# Side-chain chemistry at a minibinder interface with an Smr domain protein

The site on this Smr domain-containing protein from the grasses (Poaceae) posed a mixed chemical problem. Its helix and strands presented hydrophobic side chains among glutamines and arginines, so a partner had to cover nonpolar surface while accommodating polar and charged neighbors. All structures and outcomes described here were computed, and none was measured.

Target sequence: SQFQMPELQGLIQEQNPAIDLCGLHASEAMHVLNNELNNRRKIARSTGRRLQAIIISNPRTPARLTAAIEQYLLEHGLQYTQAQPGLFRVLLQ

Starting minibinder, 93 residues: NSNLSEKEIEQIMKAVLQVFFNYYKKKRGSLSPEFLKATLATMAEYLFDLVVEELGNVPKKIKEFFKELLNIFKNGSDEEFEKFMEEVEKILQ

Backbone model:
């Protein structure tokens, strides 16, 4: 193997993939989402790594917020899956 | 592509469990059990992709570990999930 174990263990332990929007009003949630995704996209581009994010908006969030999140992802050309309403996994490049 | 020792494999698995346990501890009681399990399943998929990217050739024991995690999070009852998280706490002591 070319990869050393302490680097992988540390990388796993540093992971914070969640962007937690629970409890936020819709406008604040979208601002947080934009900032978090832009920061992570900047990191992905500067490192050449494919990063991912998990967007959490609580399944009881109004459908309007869930739709706004999906529209945001589509408008920015981001690949994503939605395991259930309010839970998105996003691929960042 | 990597030849990891049994100890190194255990270290990777513990690092992964620590990420799940930290999130579980932070969010139990504020998210429904069903949504929490779905979120942890999504995180498991994310961490598996990370491990595949970093190792290239993932040991069978690690592949089986992630399959078990996903089964518990996607298919386990709330009681099975809570029992599993209790065992995780013991492992991480």
């Amino acid at each position: 193997s070319q990869f050393q174990m302490p680097e992988l263990q540390g990388l796993i332990q540093e992971q914070n993939p969640a962007i937690d929007l629970c409890g936020l009003h819709a406008s604040e949630a979208m601002h947080v989402l934009n900032n978090e995704l832009n920061n992570r996209r900047k990191i992905a581009r500067s490192t050449g790594r494919r990063l991912q994010a998990i967007i959490i908006s609580n399944p009881r969030t109004p459908a309007r917020l869930t739709a706004a999140i999906e529209q945001y992802l589509l408008e920015h050309g981001l690949q994503y899956t939605q395991a259930q309403p309010g839970l998105f996994r996003v691929l960042l490049q | 592509n990597s030849n990891l020792s049994e100890k190194e494999i255990e270290q990777i698995m513990k690092a992964v469990l620590q990420v799940f346990f930290n999130y579980y501890k932070k969010k139990r009681g504020s998210l429904s059990p069903e949504f929490l399990k779905a979120t942890l399943a999504t995180m498991a998929e994310y961490l598996f992709d990370l491990v595949v990217e970093e190792l290239g050739n993932v040991p069978k024991k690690i592949k089986e570990f992630f399959k078990e995690l996903l089964n518990i999070f996607k298919n386990g009852s709330d009681e099975e999930f809570e029992k599993f998280m209790e065992e995780v706490e013991k492992i991480l002591q």

The binder met the target mainly through two helices. Each variant was made from the reference, the best design up to that point, and compared with it. Mutated positions always belong to the binder.

## 1. Positions 35 and 46

Changing F to R at position 35 and Y to V at position 46, both in the second helix, was predicted to be advantageous. F35 had rested on a patch including target I56, P59 and L87; arginine instead hydrogen-bonded to Q84 and nearby backbone. V46 gave up the tyrosine's hydrogen bond to target Q15, kept P17 and Q52, and reached I54 and R89. This variant, which could not separate the two effects, became the reference.

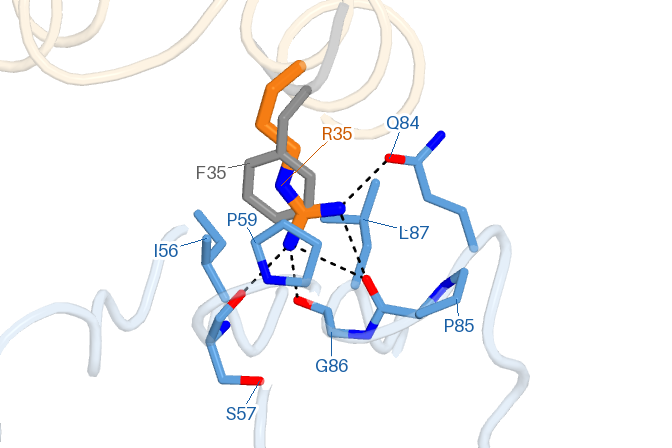
F to R at position 35 near target I56, P59 and Q84, with the old side chain gray, the new one orange and target residues blue. Throughout, dashed lines are the polar contacts of just the one model drawn; a bond that most other predictions lack is treated as absent in the text.

## 2. Position 35

Reverting R to F at position 35 was predicted to boost binding. The hydrogen bonds disappeared and the ring again covered target I56 and L87, suggesting that this patch rewarded nonpolar burial more than polar pairing. The new reference differed from the start only by V46, so the valine accounted for the earlier gain.

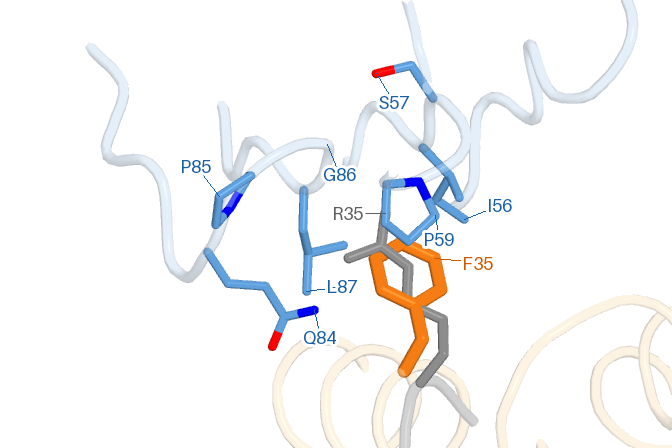
R to F at position 35 beside target I56, P59 and L87.

## 3. Positions 31, 45 and 54

A variant combining L to N at position 31, E to F at position 45 and E to K at position 54 was a poorer predicted binder and was discarded. Loop residue 31 was peripheral in either form. In the second helix, F45 lost the salt bridge to target R89, while K54 replaced the bridge to target R49 with a like-charge approach. Electrostatics plausibly explained the loss, though no mutation was isolated.

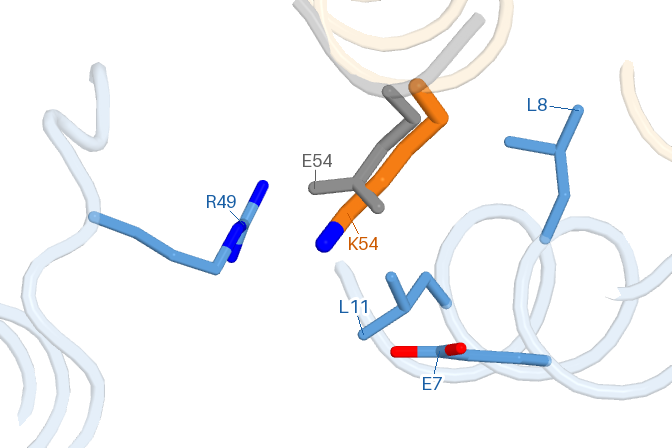
E to K at position 54 near target L8, L11 and R49.

## 4. Positions 39 and 53

Together, T to S at position 39 and E to L at position 53 were predicted to be tolerated. The smaller serine only grazed target I56 and L87, and leucine stayed against target R49 without the hydrogen bond to the R50 backbone. Binder K26 gained a salt bridge to target D20, possibly compensating. The reference stood.

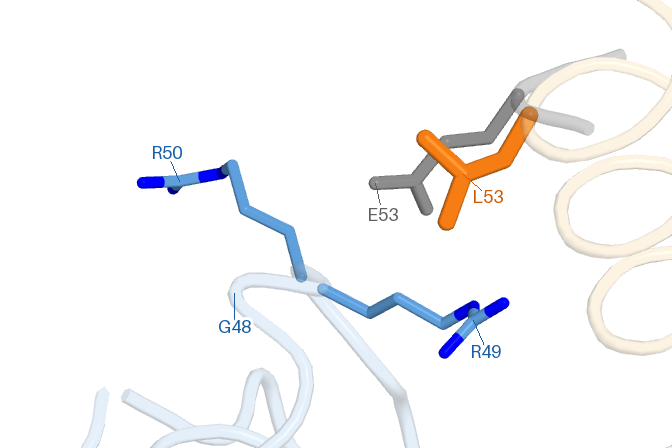
E to L at position 53 beside target R49 and R50.

## 5. Positions 15 and 45

Predicted binding hardly moved with A to I at position 15 and E to D at position 45. Isoleucine, in the first helix, added target Q9 to its existing contact with I12, but binder V16 lost its hold on that same I12. The shorter aspartate no longer bridged to target R89. Neither mutation was kept.

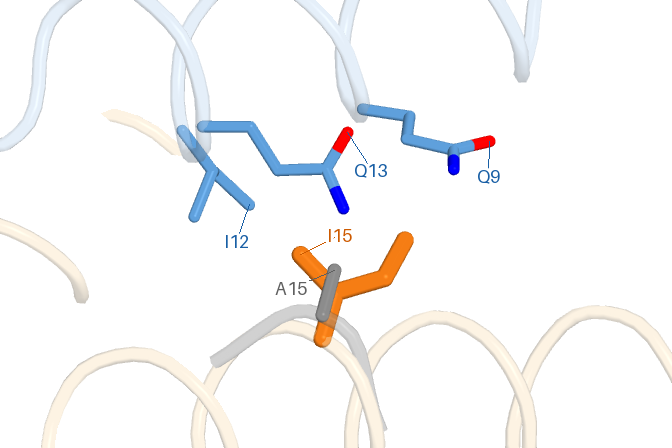
A to I at position 15 facing target Q9, I12 and Q13.

## 6. Position 49

Mutating D to Y at position 49 was predicted to impair binding. From the second helix, aspartate had hydrogen-bonded to target Q52 and formed a salt bridge with R89, whereas tyrosine merely lay against Q52. A neutral ring apparently could not replace a carboxylate between these polar partners, and D49 was retained.

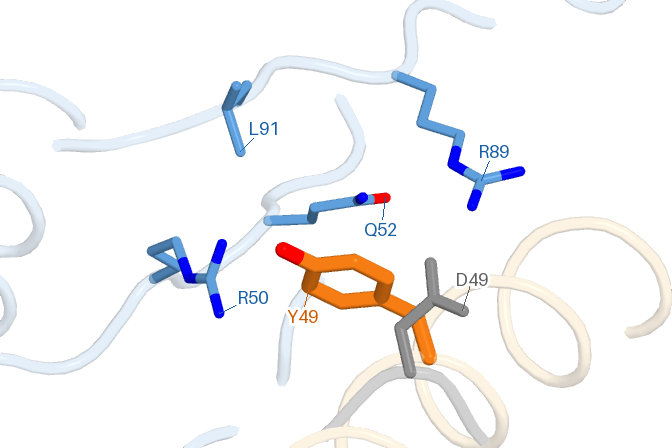
D to Y at position 49 near target Q52 and R89.

## 7. Position 38

A to S at position 38 was predicted to be neutral. Alanine had scarcely reached target Q84 and L87, and the new hydroxyl hydrogen-bonded to Q84. At the interface edge, such a bond may only replace one with water. The reference kept alanine.

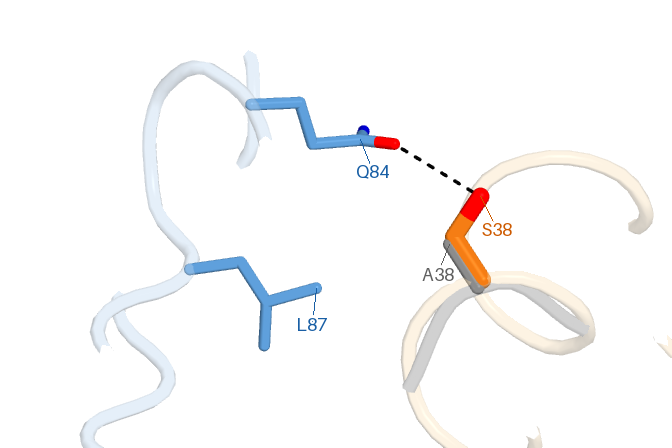
A to S at position 38 beside target Q84 and L87.

## 8. Position 12

Exchanging I for L at position 12 left predicted binding essentially unchanged. Both isomers nestled against M5 and L8 of the target helix, which seemed indifferent to their branching. Isoleucine stayed.

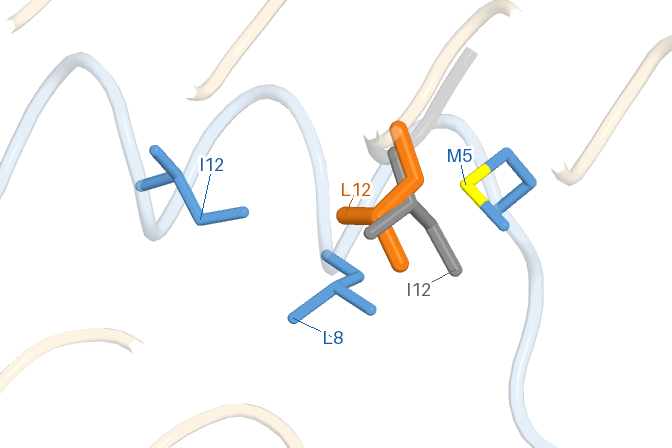
I to L at position 12 against target M5 and L8.

## 9. Position 19

The mutation V to Y at position 19 was predicted to be tolerated. Tyrosine left target I12 for the adjoining loop, contacting P17 and hydrogen-bonding to N16, while binder E53 and E54 lost some contact with target R49. Gains and losses may have cancelled, and the variant was set aside.

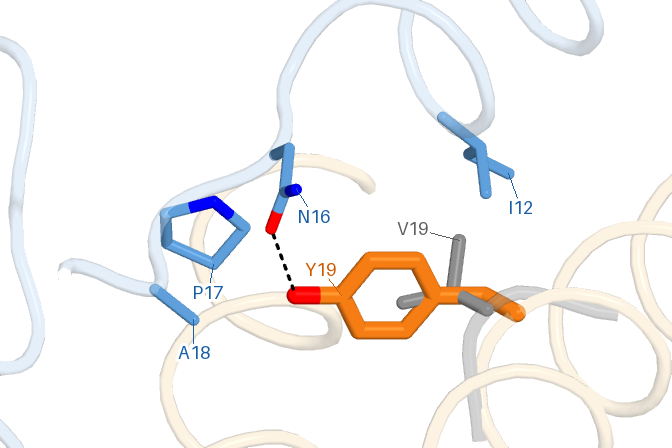
V to Y at position 19 near target I12, N16 and P17.

## 10. Positions 45 and 50

Pairing E to D at position 45 with L to R at position 50 gave a comparable predicted binder, which was not adopted. This time D45 maintained the salt bridge to target R89. R50 abandoned the leucine's contacts with target L11 and I12 and approached the like-charged R49. The contacts did not explain why this cost so little.

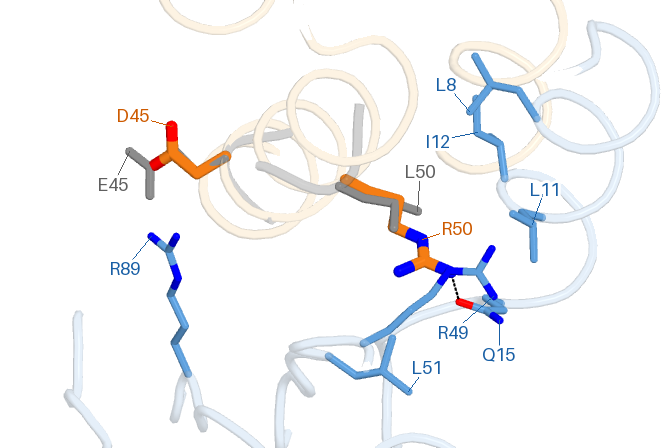
L to R at position 50 and E to D at position 45, with target L11, I12, R49 and R89.

## 11. Position 43

Replacing M with Y at position 43 was predicted neither to boost nor to diminish binding. Tyrosine kept target I54, extended to P17 and A18, and hydrogen-bonded to N16. As with Y19, contacts near target R49 were lost, perhaps offsetting the gain. Methionine remained.

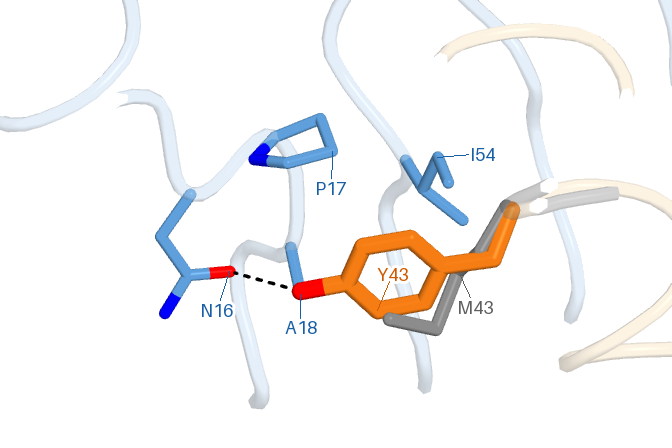
M to Y at position 43 among target N16, P17, A18 and I54.

## 12. Position 53

The variant with E to Q at position 53 was a better predicted binder and became the reference. Glutamine preserved the hydrogen bond to the target R50 backbone but lost contact with R49. Why removing a negative charge beside these arginines helped was not evident from the contacts.

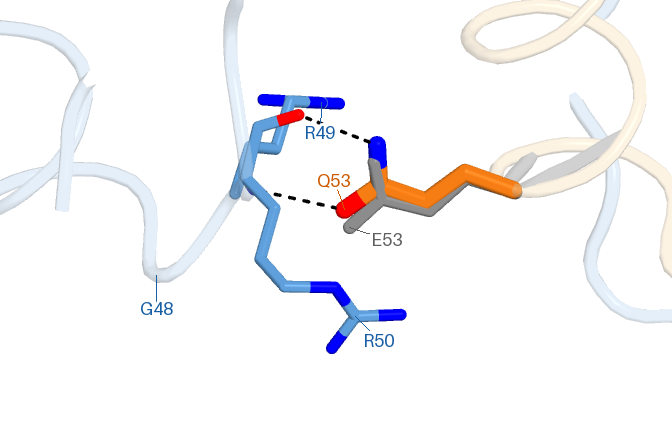
E to Q at position 53 beside target R49 and R50.

## 13. Positions 1 and 2

N to S at position 1 and S to T at position 2 had no appreciable predicted effect. The binder's first residue lost a faint contact, and T2 gained a hydrogen bond to target Q4. Both chain ends were probably too mobile for this to matter, and the mutations were dropped.

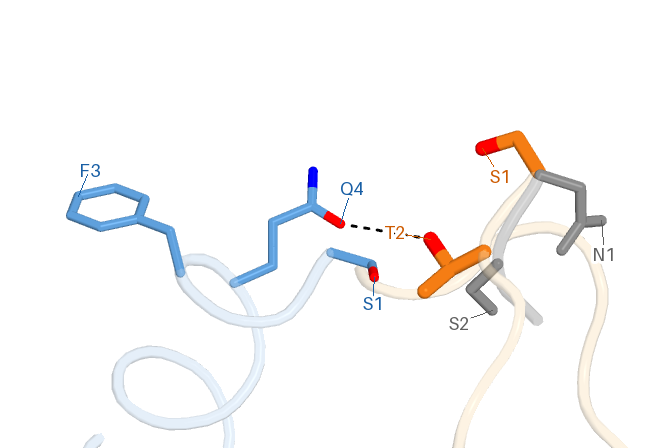
S to T at position 2 and N to S at position 1, near target S1, F3 and Q4.

## 14. Position 39

Substituting T with I at position 39 was predicted to improve binding. Isoleucine kept target I56 but not L87, and binder Y23 gained a hydrogen bond to target D20. Since packing did not broaden, the benefit may have come from removing a hydroxyl from nonpolar surroundings. I39 was carried forward.

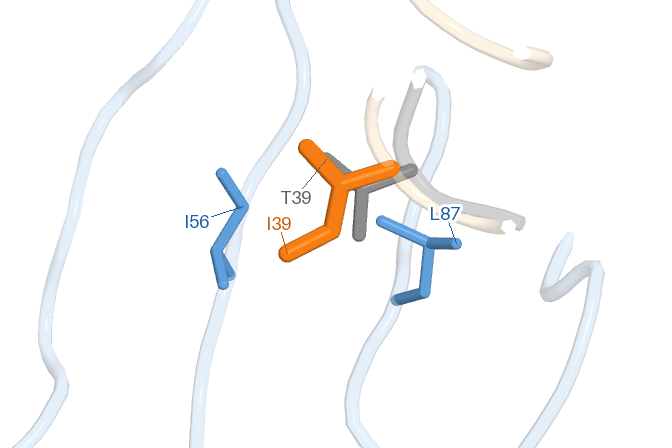
T to I at position 39 beside target I56 and L87.

## 15. Positions 4, 20 and 39

The combination of L to Y at position 4, F to L at position 20 and I to F at position 39 was predicted to be advantageous. In the N-terminal loop, residue 4 moved from target F3 to M5, while residue 20 had no stable target contact in either form. F39 spread beyond target I56 to A18, I54 and L87, and binder Y23 switched its hydrogen bond from target D20 to N16. Fuller coverage of the strands was a plausible but untested cause. All three mutations entered the reference.

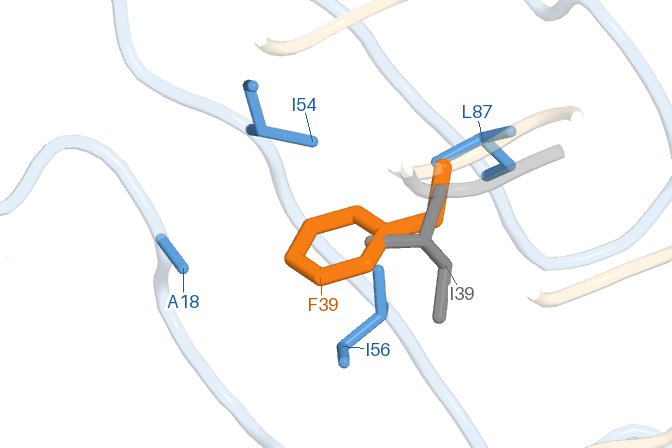
I to F at position 39 over target A18, I54, I56 and L87.

## 16. Position 53

Returning Q to E at position 53 was predicted to be tolerated, without improvement, so glutamine stayed. Q53 had already lost its backbone hydrogen bond, and either residue only brushed target R50. The earlier preference for glutamine therefore seemed to depend on context.

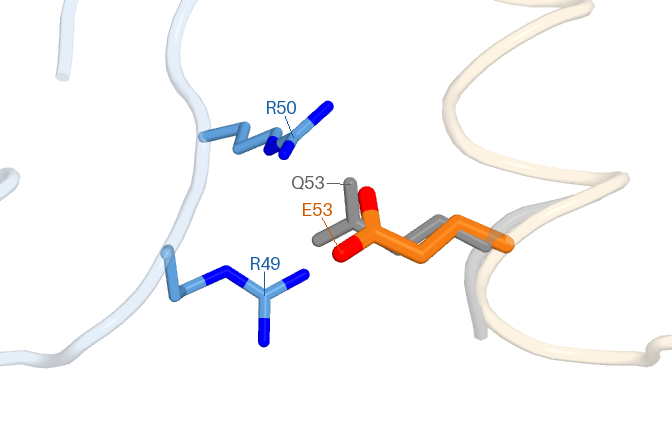
Q to E at position 53 near target R49 and R50.

## What the predictions favor

The best design was variant 15, which differed from the start by Y4, L20, F39, V46 and Q53. It was a far better predicted binder, with a confidently modelled interface.

Final sequence: NSNYSEKEIEQIMKAVLQVLFNYYKKKRGSLSPEFLKAFLATMAEVLFDLVVQELGNVPKKIKEFFKELLNIFKNGSDEEFEKFMEEVEKILQ

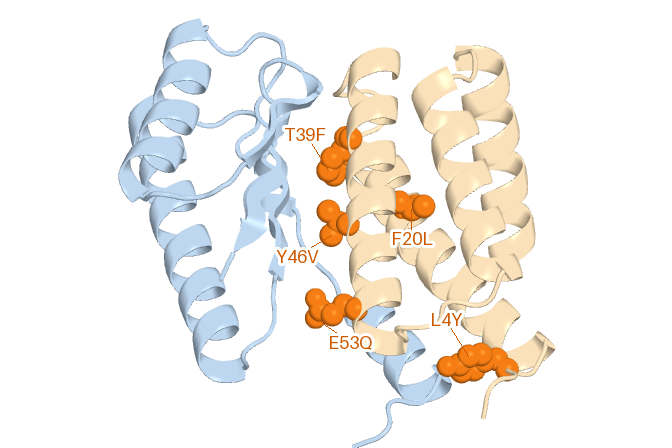
The final complex, with the target pale blue, the binder pale orange and side chains that differ from the start as orange spheres.

The predictions favored a hydrophobic center over the target's strands: phenylalanine at binder position 35 on target I56 and L87, a sizeable nonpolar residue at 39, and compact valine at 46 beside target P17 and I54. Binder residues 12, 15, 16, 19 and 50 covered the target helix with aliphatic side chains, although those tested accepted substitution.

At the rim, the predictions favored carboxylates facing the target's arginines, most clearly binder D49 against target Q52 and R89, and less certainly binder E45 and E54. They argued against arginine at position 35, tyrosine at 46 or 49, and a combination that removed the acids at 45 and 54. Extra hydrogen bonds from positions 2, 19, 38 or 43 brought no predicted gain.